The starting design was an 86-residue minibinder that laid its second and third helices against a largely helical, glutamate-rich face of its target, a transcription elongation factor GreA/GreB N-terminal domain-containing protein from Nocardia. All structures and binding effects described here were computed, not measured.

Target sequence: MTRTGAELARLREERAELERTRTELARSIERVARVGSPAQGEEYVAAREEKALVQTRLDEIDAILDEG

Starting design: MSKRERLEAMIERIRRRLAEGEAERTGAAHLRLLEKPIFEAQDVIVELADEDLDAEERRLYEEVRRLLREMRRQMREQIEALRRRQ

Here is the predicted structure of the unmutated complex.
């Protein structure tokens, strides 16, 4: 099961984009937390869920890249 | 810019981005289209959360919230789609 150099390059690009998204989501969570209880905020919960999904994909990409 | 104008502009911007994303974008490109509007809409919601809004402003505020939920749903869908394409 061998990935091409082009496929690996695309995965590295996706990783970089998702790392930016993760950073922006972390900042978004901090901004929303200032409004009120984080546990009660619709936007807080959504942003945390999105960040978790992004982190899961980043972990998957890292595992793939480590195979090479 | 008045509260009403802010809300109307945000609604129009979100609607444009949703239309662009659904028609012709995939994966990371779609995420990039959604990120800025999501964070801007969130800022508007946060800044106006404790304001006294008249009836029209309240309706527009709730429309921004509805559209923000839709953008966030699409964001989650695109992240999951990337996982399926590996």
């Amino acid at each position: 099961m061998t990935r091409t150099g082009a496929e690996l390059a695309r995965l590295r690009e996706e990783r970089a984009e998702l790392e930016r998204t993760r950073t922006e989501l972390a900042r978004s969570i901090e901004r929303v937390a200032r409004v009120g209880s984080p546990a009660q905020g619709e936007e807080y919960v959504a942003a945390r869920e999105e960040k978790a999904l992004v982190q899961t994909r980043l972990d998957e990409i890292d595992a793939i890249l480590d195979e090479g | 810019m008045s509260k009403r104008e802010r809300l109307e502009a945000m609604i129009e911007r979100i609607r444009r981005r949703l239309a662009e994303g659904e028609a012709e974008r995939t994966g990371a490109a779609h995420l990039r289209l959604l990120e800025k509007p999501i964070f801007e809409a969130q800022d508007v919601i946060v800044e106006l959360a404790d304001e006294d809004l008249d009836a029209e402003e309240r309706r527009l505020y709730e429309e921004v919230r509805r559209l923000l939920r839709e953008m966030r749903r699409q964001m989650r869908e695109q992240i999951e789609a990337l996982r399926r394409r590996q």

On binder helix 2, Phe39 rested against target Glu24, Leu25 and Ser28, while Gln42 hydrogen-bonded to that serine. Helix 3 offered arginines to target Glu42, Glu43, Glu50 and Glu60. Each design was built on the best one so far, called the template.

## Design 1: F39Y/D43K/L82A

F39Y/D43K/L82A appeared highly detrimental to predicted binding. No reliable pose emerged, but D43K reversed a charge that had paired with target Arg31, so repulsion may have contributed.

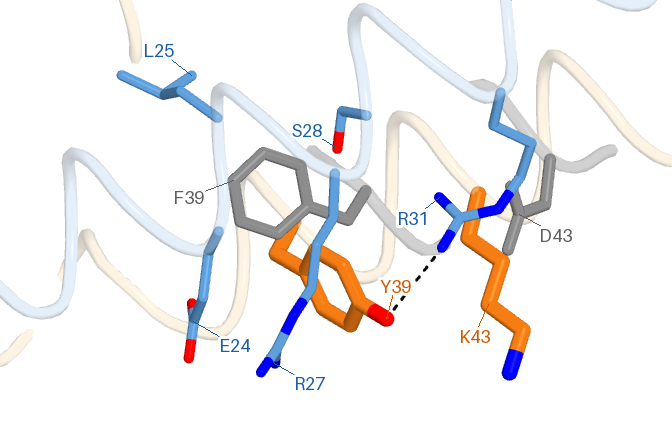
F39Y and D43K near target Glu24, Leu25, Ser28 and Arg31, with old side chains gray, new ones orange and target residues blue. Here and below, any dashes link polar atoms that lie close in one sampled model; only those that persist from model to model count as bonds in the text.

## Design 2: Q42Y/I79M

Against the template, Q42Y/I79M lost heavily on predicted affinity. The binder could not be placed with confidence. A rigid tyrosine may have fitted poorly where its Gln42 had nestled among target Ser28, Val32 and Glu43.

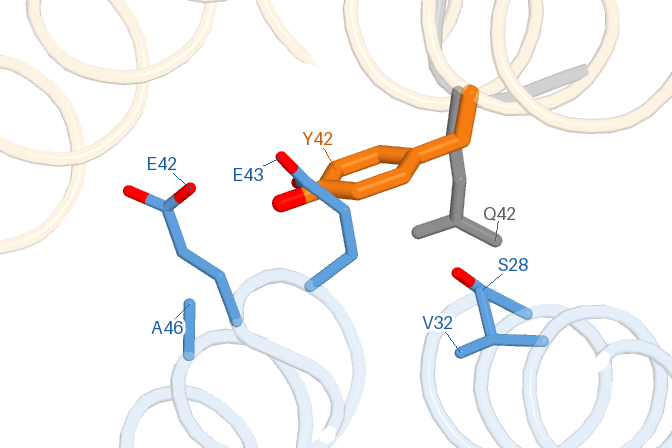
Q42Y laid onto the earlier pose, near target Ser28, Val32 and Glu43.

## Design 3: Q42D/R65S/R76N

Q42D/R65S/R76N, set against the template, was modelled as a far weaker binder. Its pose was uncertain. Adding an acid and removing arginines, including a partner of target Glu42, probably suited this acidic surface badly.

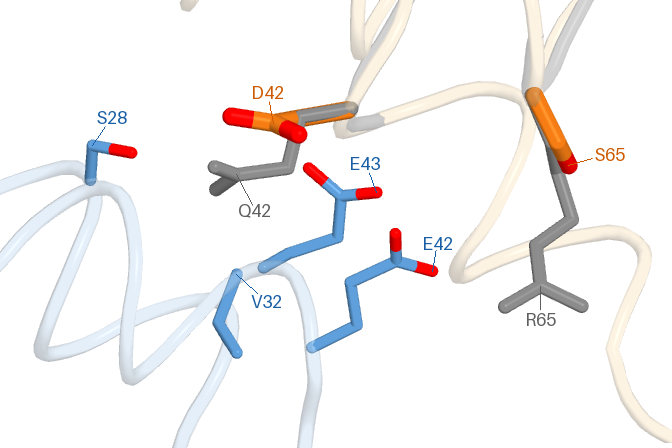
Q42D and R65S laid onto the earlier pose, near target Ser28, Glu42 and Glu43.

## Design 4: E35D/L82Y

For E35D/L82Y, binding was expected to be weaker than the template's. Binder Glu35 had hydrogen-bonded to target Thr21, and Leu82 had leaned on target Glu14. Without a dependable pose, neither the shorter acid nor the larger ring could be blamed.

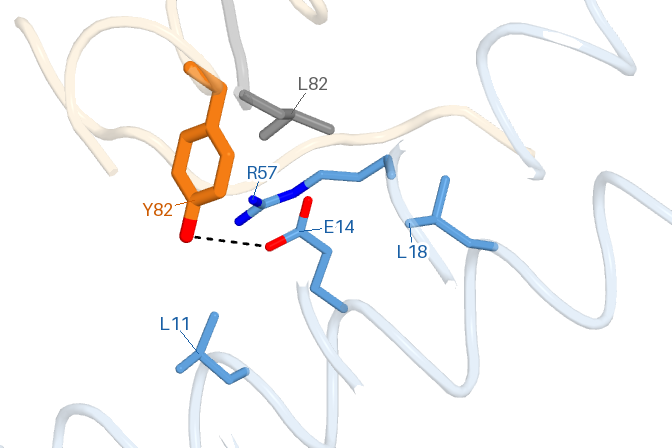
L82Y near target Leu11, Glu14, Leu18 and Arg57.

## Design 5: F39N/R72N/L82K

With F39N/R72N/L82K in place, the binder was predicted to bind much worse. Its position was unresolved, but short, neutral asparagine could not reproduce the salt bridges from binder Arg72 to target Glu43 and Glu50, one plausible cost.

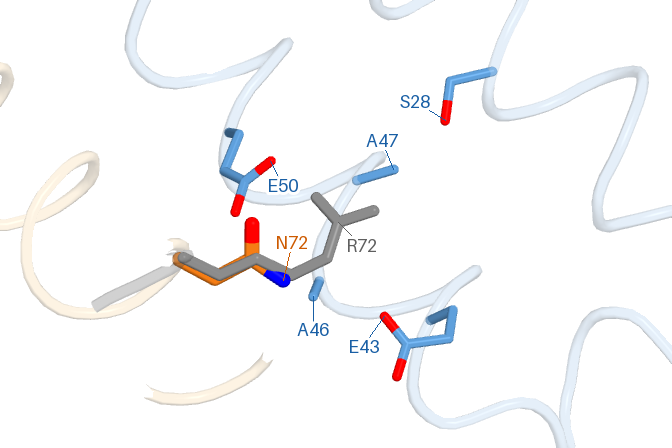
R72N laid onto the earlier pose, near target Glu43, Ala46 and Glu50.

## Design 6: V46I/M75F

V46I/M75F appeared highly beneficial to predicted binding. On binder helix 2, Val46 had only grazed target Val32, whereas isoleucine packed against both Val32 and Val35. On helix 3, Phe75 kept methionine's contacts with target Leu25 and Glu50, and the terminal Gln86 gained a hydrogen bond to target Arg57. Fuller hydrophobic packing probably helped, though neither substitution was tested alone. This design became the template.

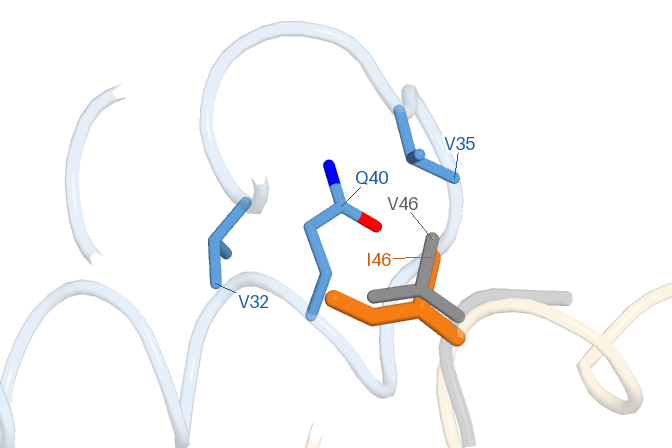
V46I near target Val32, Val35 and Gln40.

## Design 7: D43G/I46M

Against the new template, D43G/I46M lost badly on computed affinity. Binder Met46 still reached the target valines, but Gly43 gave up the salt bridge to target Arg31. Glycine may also have loosened helix 2.

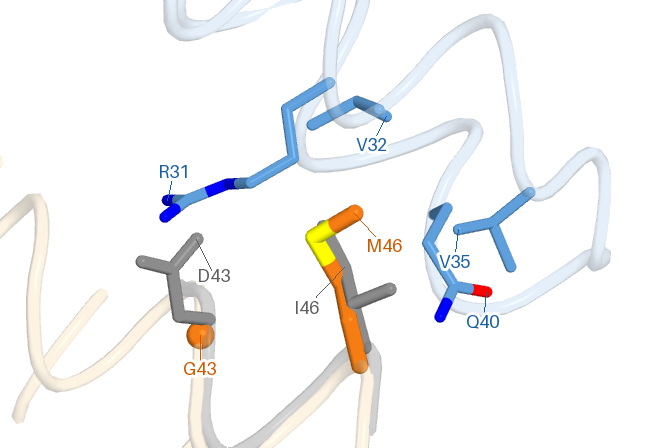
I46M and D43G near target Arg31, Val32, Val35 and Gln40.

## Design 8: E35Q/I79F

E35Q/I79F was modelled as roughly equivalent to the template in binding. Binder residue 35 switched its hydrogen bond from target Thr21 to Glu50, and Phe79 added packing against target Arg57. Lost packing on target Glu50 and Glu60 may have offset that gain. The template was kept.

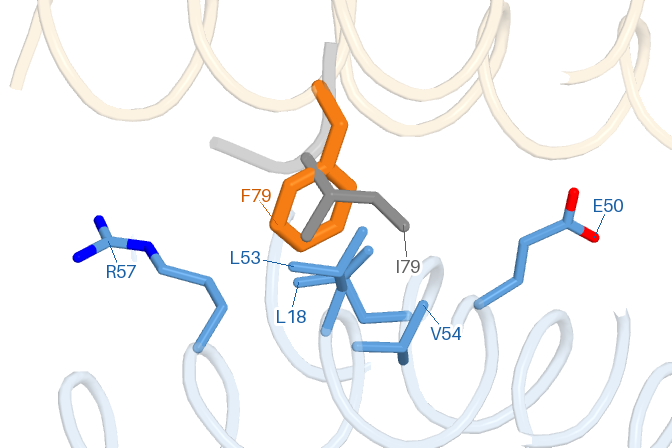
I79F near target Leu53, Val54 and Arg57.

## Design 9: F39L/Q86R

For F39L/Q86R, expected binding was weaker than the template's. Binder Leu39 merely brushed target Glu24 and Ser28, where phenylalanine had packed. Binder Arg86 replaced a hydrogen bond to target Arg57 with a nearby like charge. Either change could have mattered.

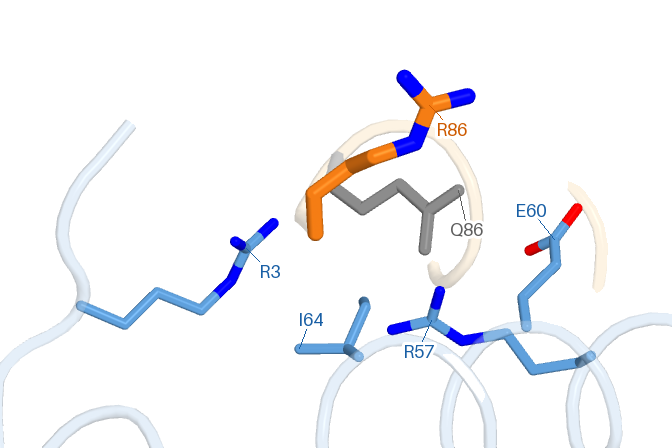
Q86R near target Arg3, Arg57, Glu60 and Ile64.

## Design 10: E35Q/I79F/Q86R

With E35Q/I79F/Q86R in place, the binder was predicted to bind about as well as the template, which stayed. Its Gln35 and Phe79 behaved as in design 8, while Arg86 scarcely met target Arg57. Q86R thus cost little here, hinting that F39L had been the greater burden in design 9.

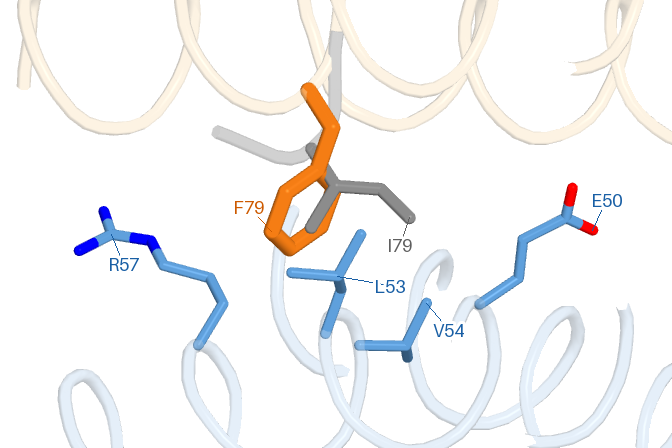
I79F near target Glu50, Leu53, Val54 and Arg57.

## Design 11: R76N/L82Q

R76N/L82Q appeared severely detrimental to modelled binding, and no trustworthy pose resulted. In the template, Arg76 had paired with target Glu49, and Leu82 had packed against target Glu14, Leu18 and Arg57. The polar amides probably supplied too little charge and nonpolar surface.

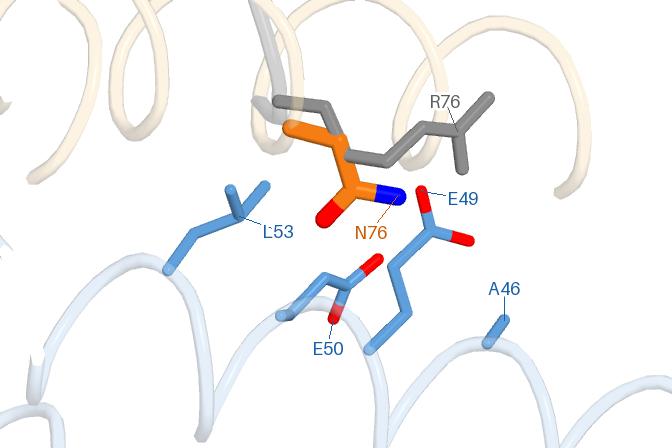
R76N laid onto the earlier pose, near target Glu49, Glu50 and Leu53.

## Design 12: F39V/Q42R

Against the template, F39V/Q42R won on predicted affinity. Binder Arg42 kept a hydrogen bond to target Ser28 and added salt bridges to Glu43 and Glu50, plus packing on Ala47. The binder's smaller Val39 touched only target Ser28. A long, positive side chain reaching the glutamates offered a likely explanation, although the substitutions were not separated. Both were carried forward.

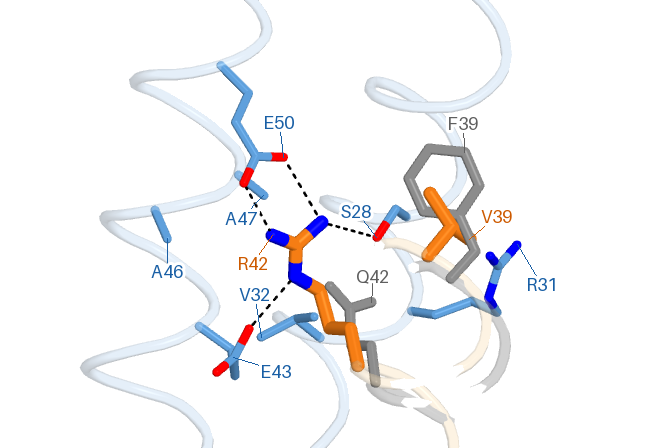
Q42R and F39V near target Ser28, Val32, Glu43 and Glu50.

## Design 13: L31P/E35I/Q86N

L31P/E35I/Q86N, set against that template, was modelled as a stronger binder. Its Ile35 removed a negative charge from beside target Glu24 and packed against Thr21 and Leu25. Binder Asn86 hydrogen-bonded to target Arg57, which glutamine had by then only skimmed, while Pro31 made no lasting contact. Together the gains apparently outweighed a lost salt bridge between binder Arg32 and target Glu17. This design became the template.

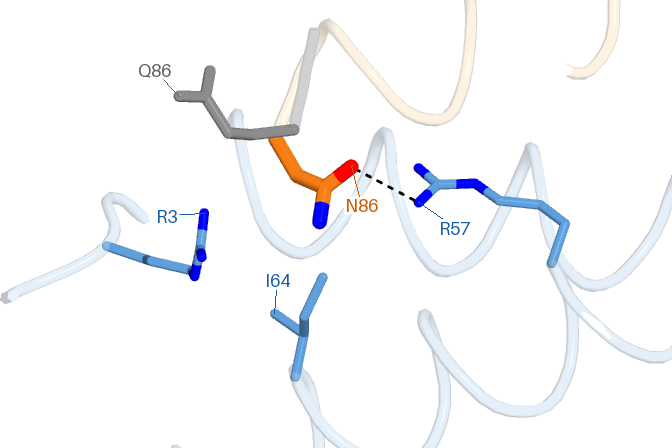
Q86N near target Arg3, Arg57 and Ile64.

## Design 14: D50Q/R69K

For D50Q/R69K, binding was expected to be on par with the template's. Gln50, in a binder loop, gained a hydrogen bond to the backbone of target Gly36, but Lys69 lost arginine's salt bridge to target Glu42. The effects may have cancelled, and neither substitution was kept.

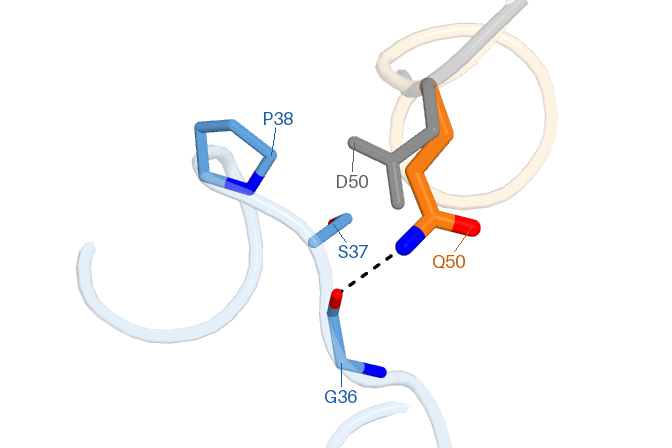
D50Q near target Gly36, Ser37 and Pro38.

## Design 15: R42F/R83H

With R42F/R83H in place, predicted binding was far worse. No convincing pose was found. The binder's Arg42 had paired with target Glu43 and Glu50, and its Arg83 with target Glu60, so lost charge pairing was a plausible cause.

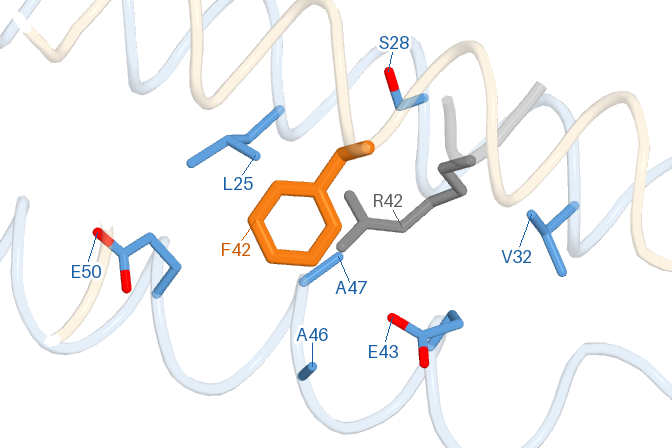
R42F near target Ser28, Val32, Glu43 and Glu50.

## Design 16: V39I/R42M/R85A

V39I/R42M/R85A appeared detrimental to computed binding. Binder Met42 preserved packing on target Val32 and Glu43 but lost arginine's polar interactions. The binder's Ile39 reached target Glu24, and Ala85 removed a like charge near target Arg10, seemingly without compensating.

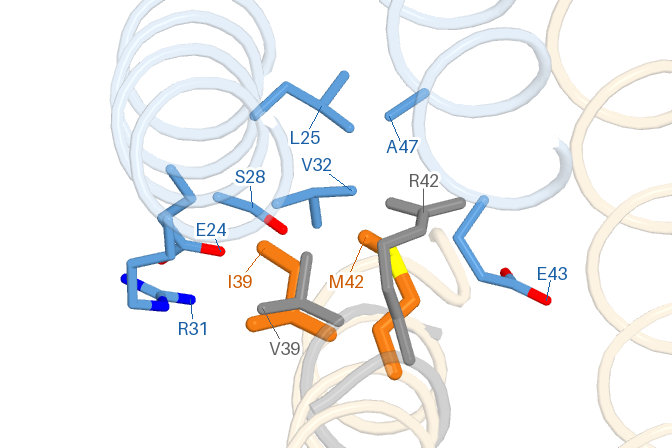
R42M and V39I near target Glu24, Ser28, Val32 and Glu43.

## The final design

Design 13 was the best overall, carrying L31P/E35I/F39V/Q42R/V46I/M75F/Q86N. It was predicted to bind far better than the starting design, with a confidently modelled interface.

Final sequence: MSKRERLEAMIERIRRRLAEGEAERTGAAHPRLLIKPIVEARDVIIELADEDLDAEERRLYEEVRRLLREMRRQFREQIEALRRRN

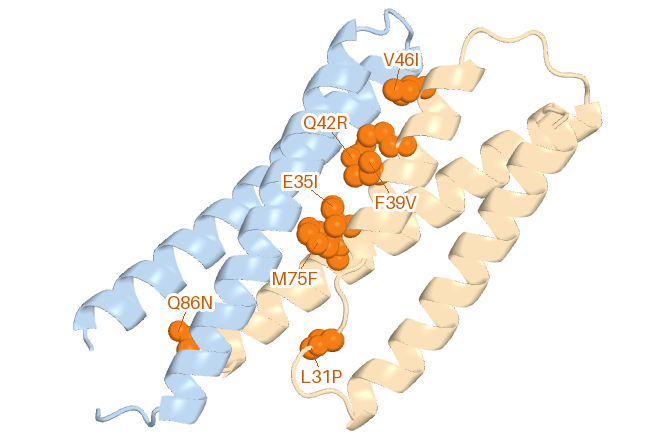
The whole final complex, with the target pale blue, the binder pale orange and side chains that differ from the start as orange spheres.

Because substitutions came in groups, preferences at single positions remained inferences. On binder helix 2, the predictions favored arginine at 42, reaching target Ser28, Glu43 and Glu50, and aspartate at 43, opposite target Arg31. Nonpolar binder residues flanked this charged center: Ile35 against target Thr21 and Leu25, and Ile46 against target Val32 and Val35. Valine sufficed at 39 alongside Arg42.

On binder helix 3, they favored hydrophobic side chains at 75, 79 and 82, with arginines retained at 65, 72, 76 and 83 along the acidic face. A terminal amide at 86 suited target Arg57. The changes to avoid, by these predictions, were aromatic, acidic or purely nonpolar residues at binder position 42, glycine or lysine at 43, and trading the helix 3 arginines or Leu82 for small or polar side chains.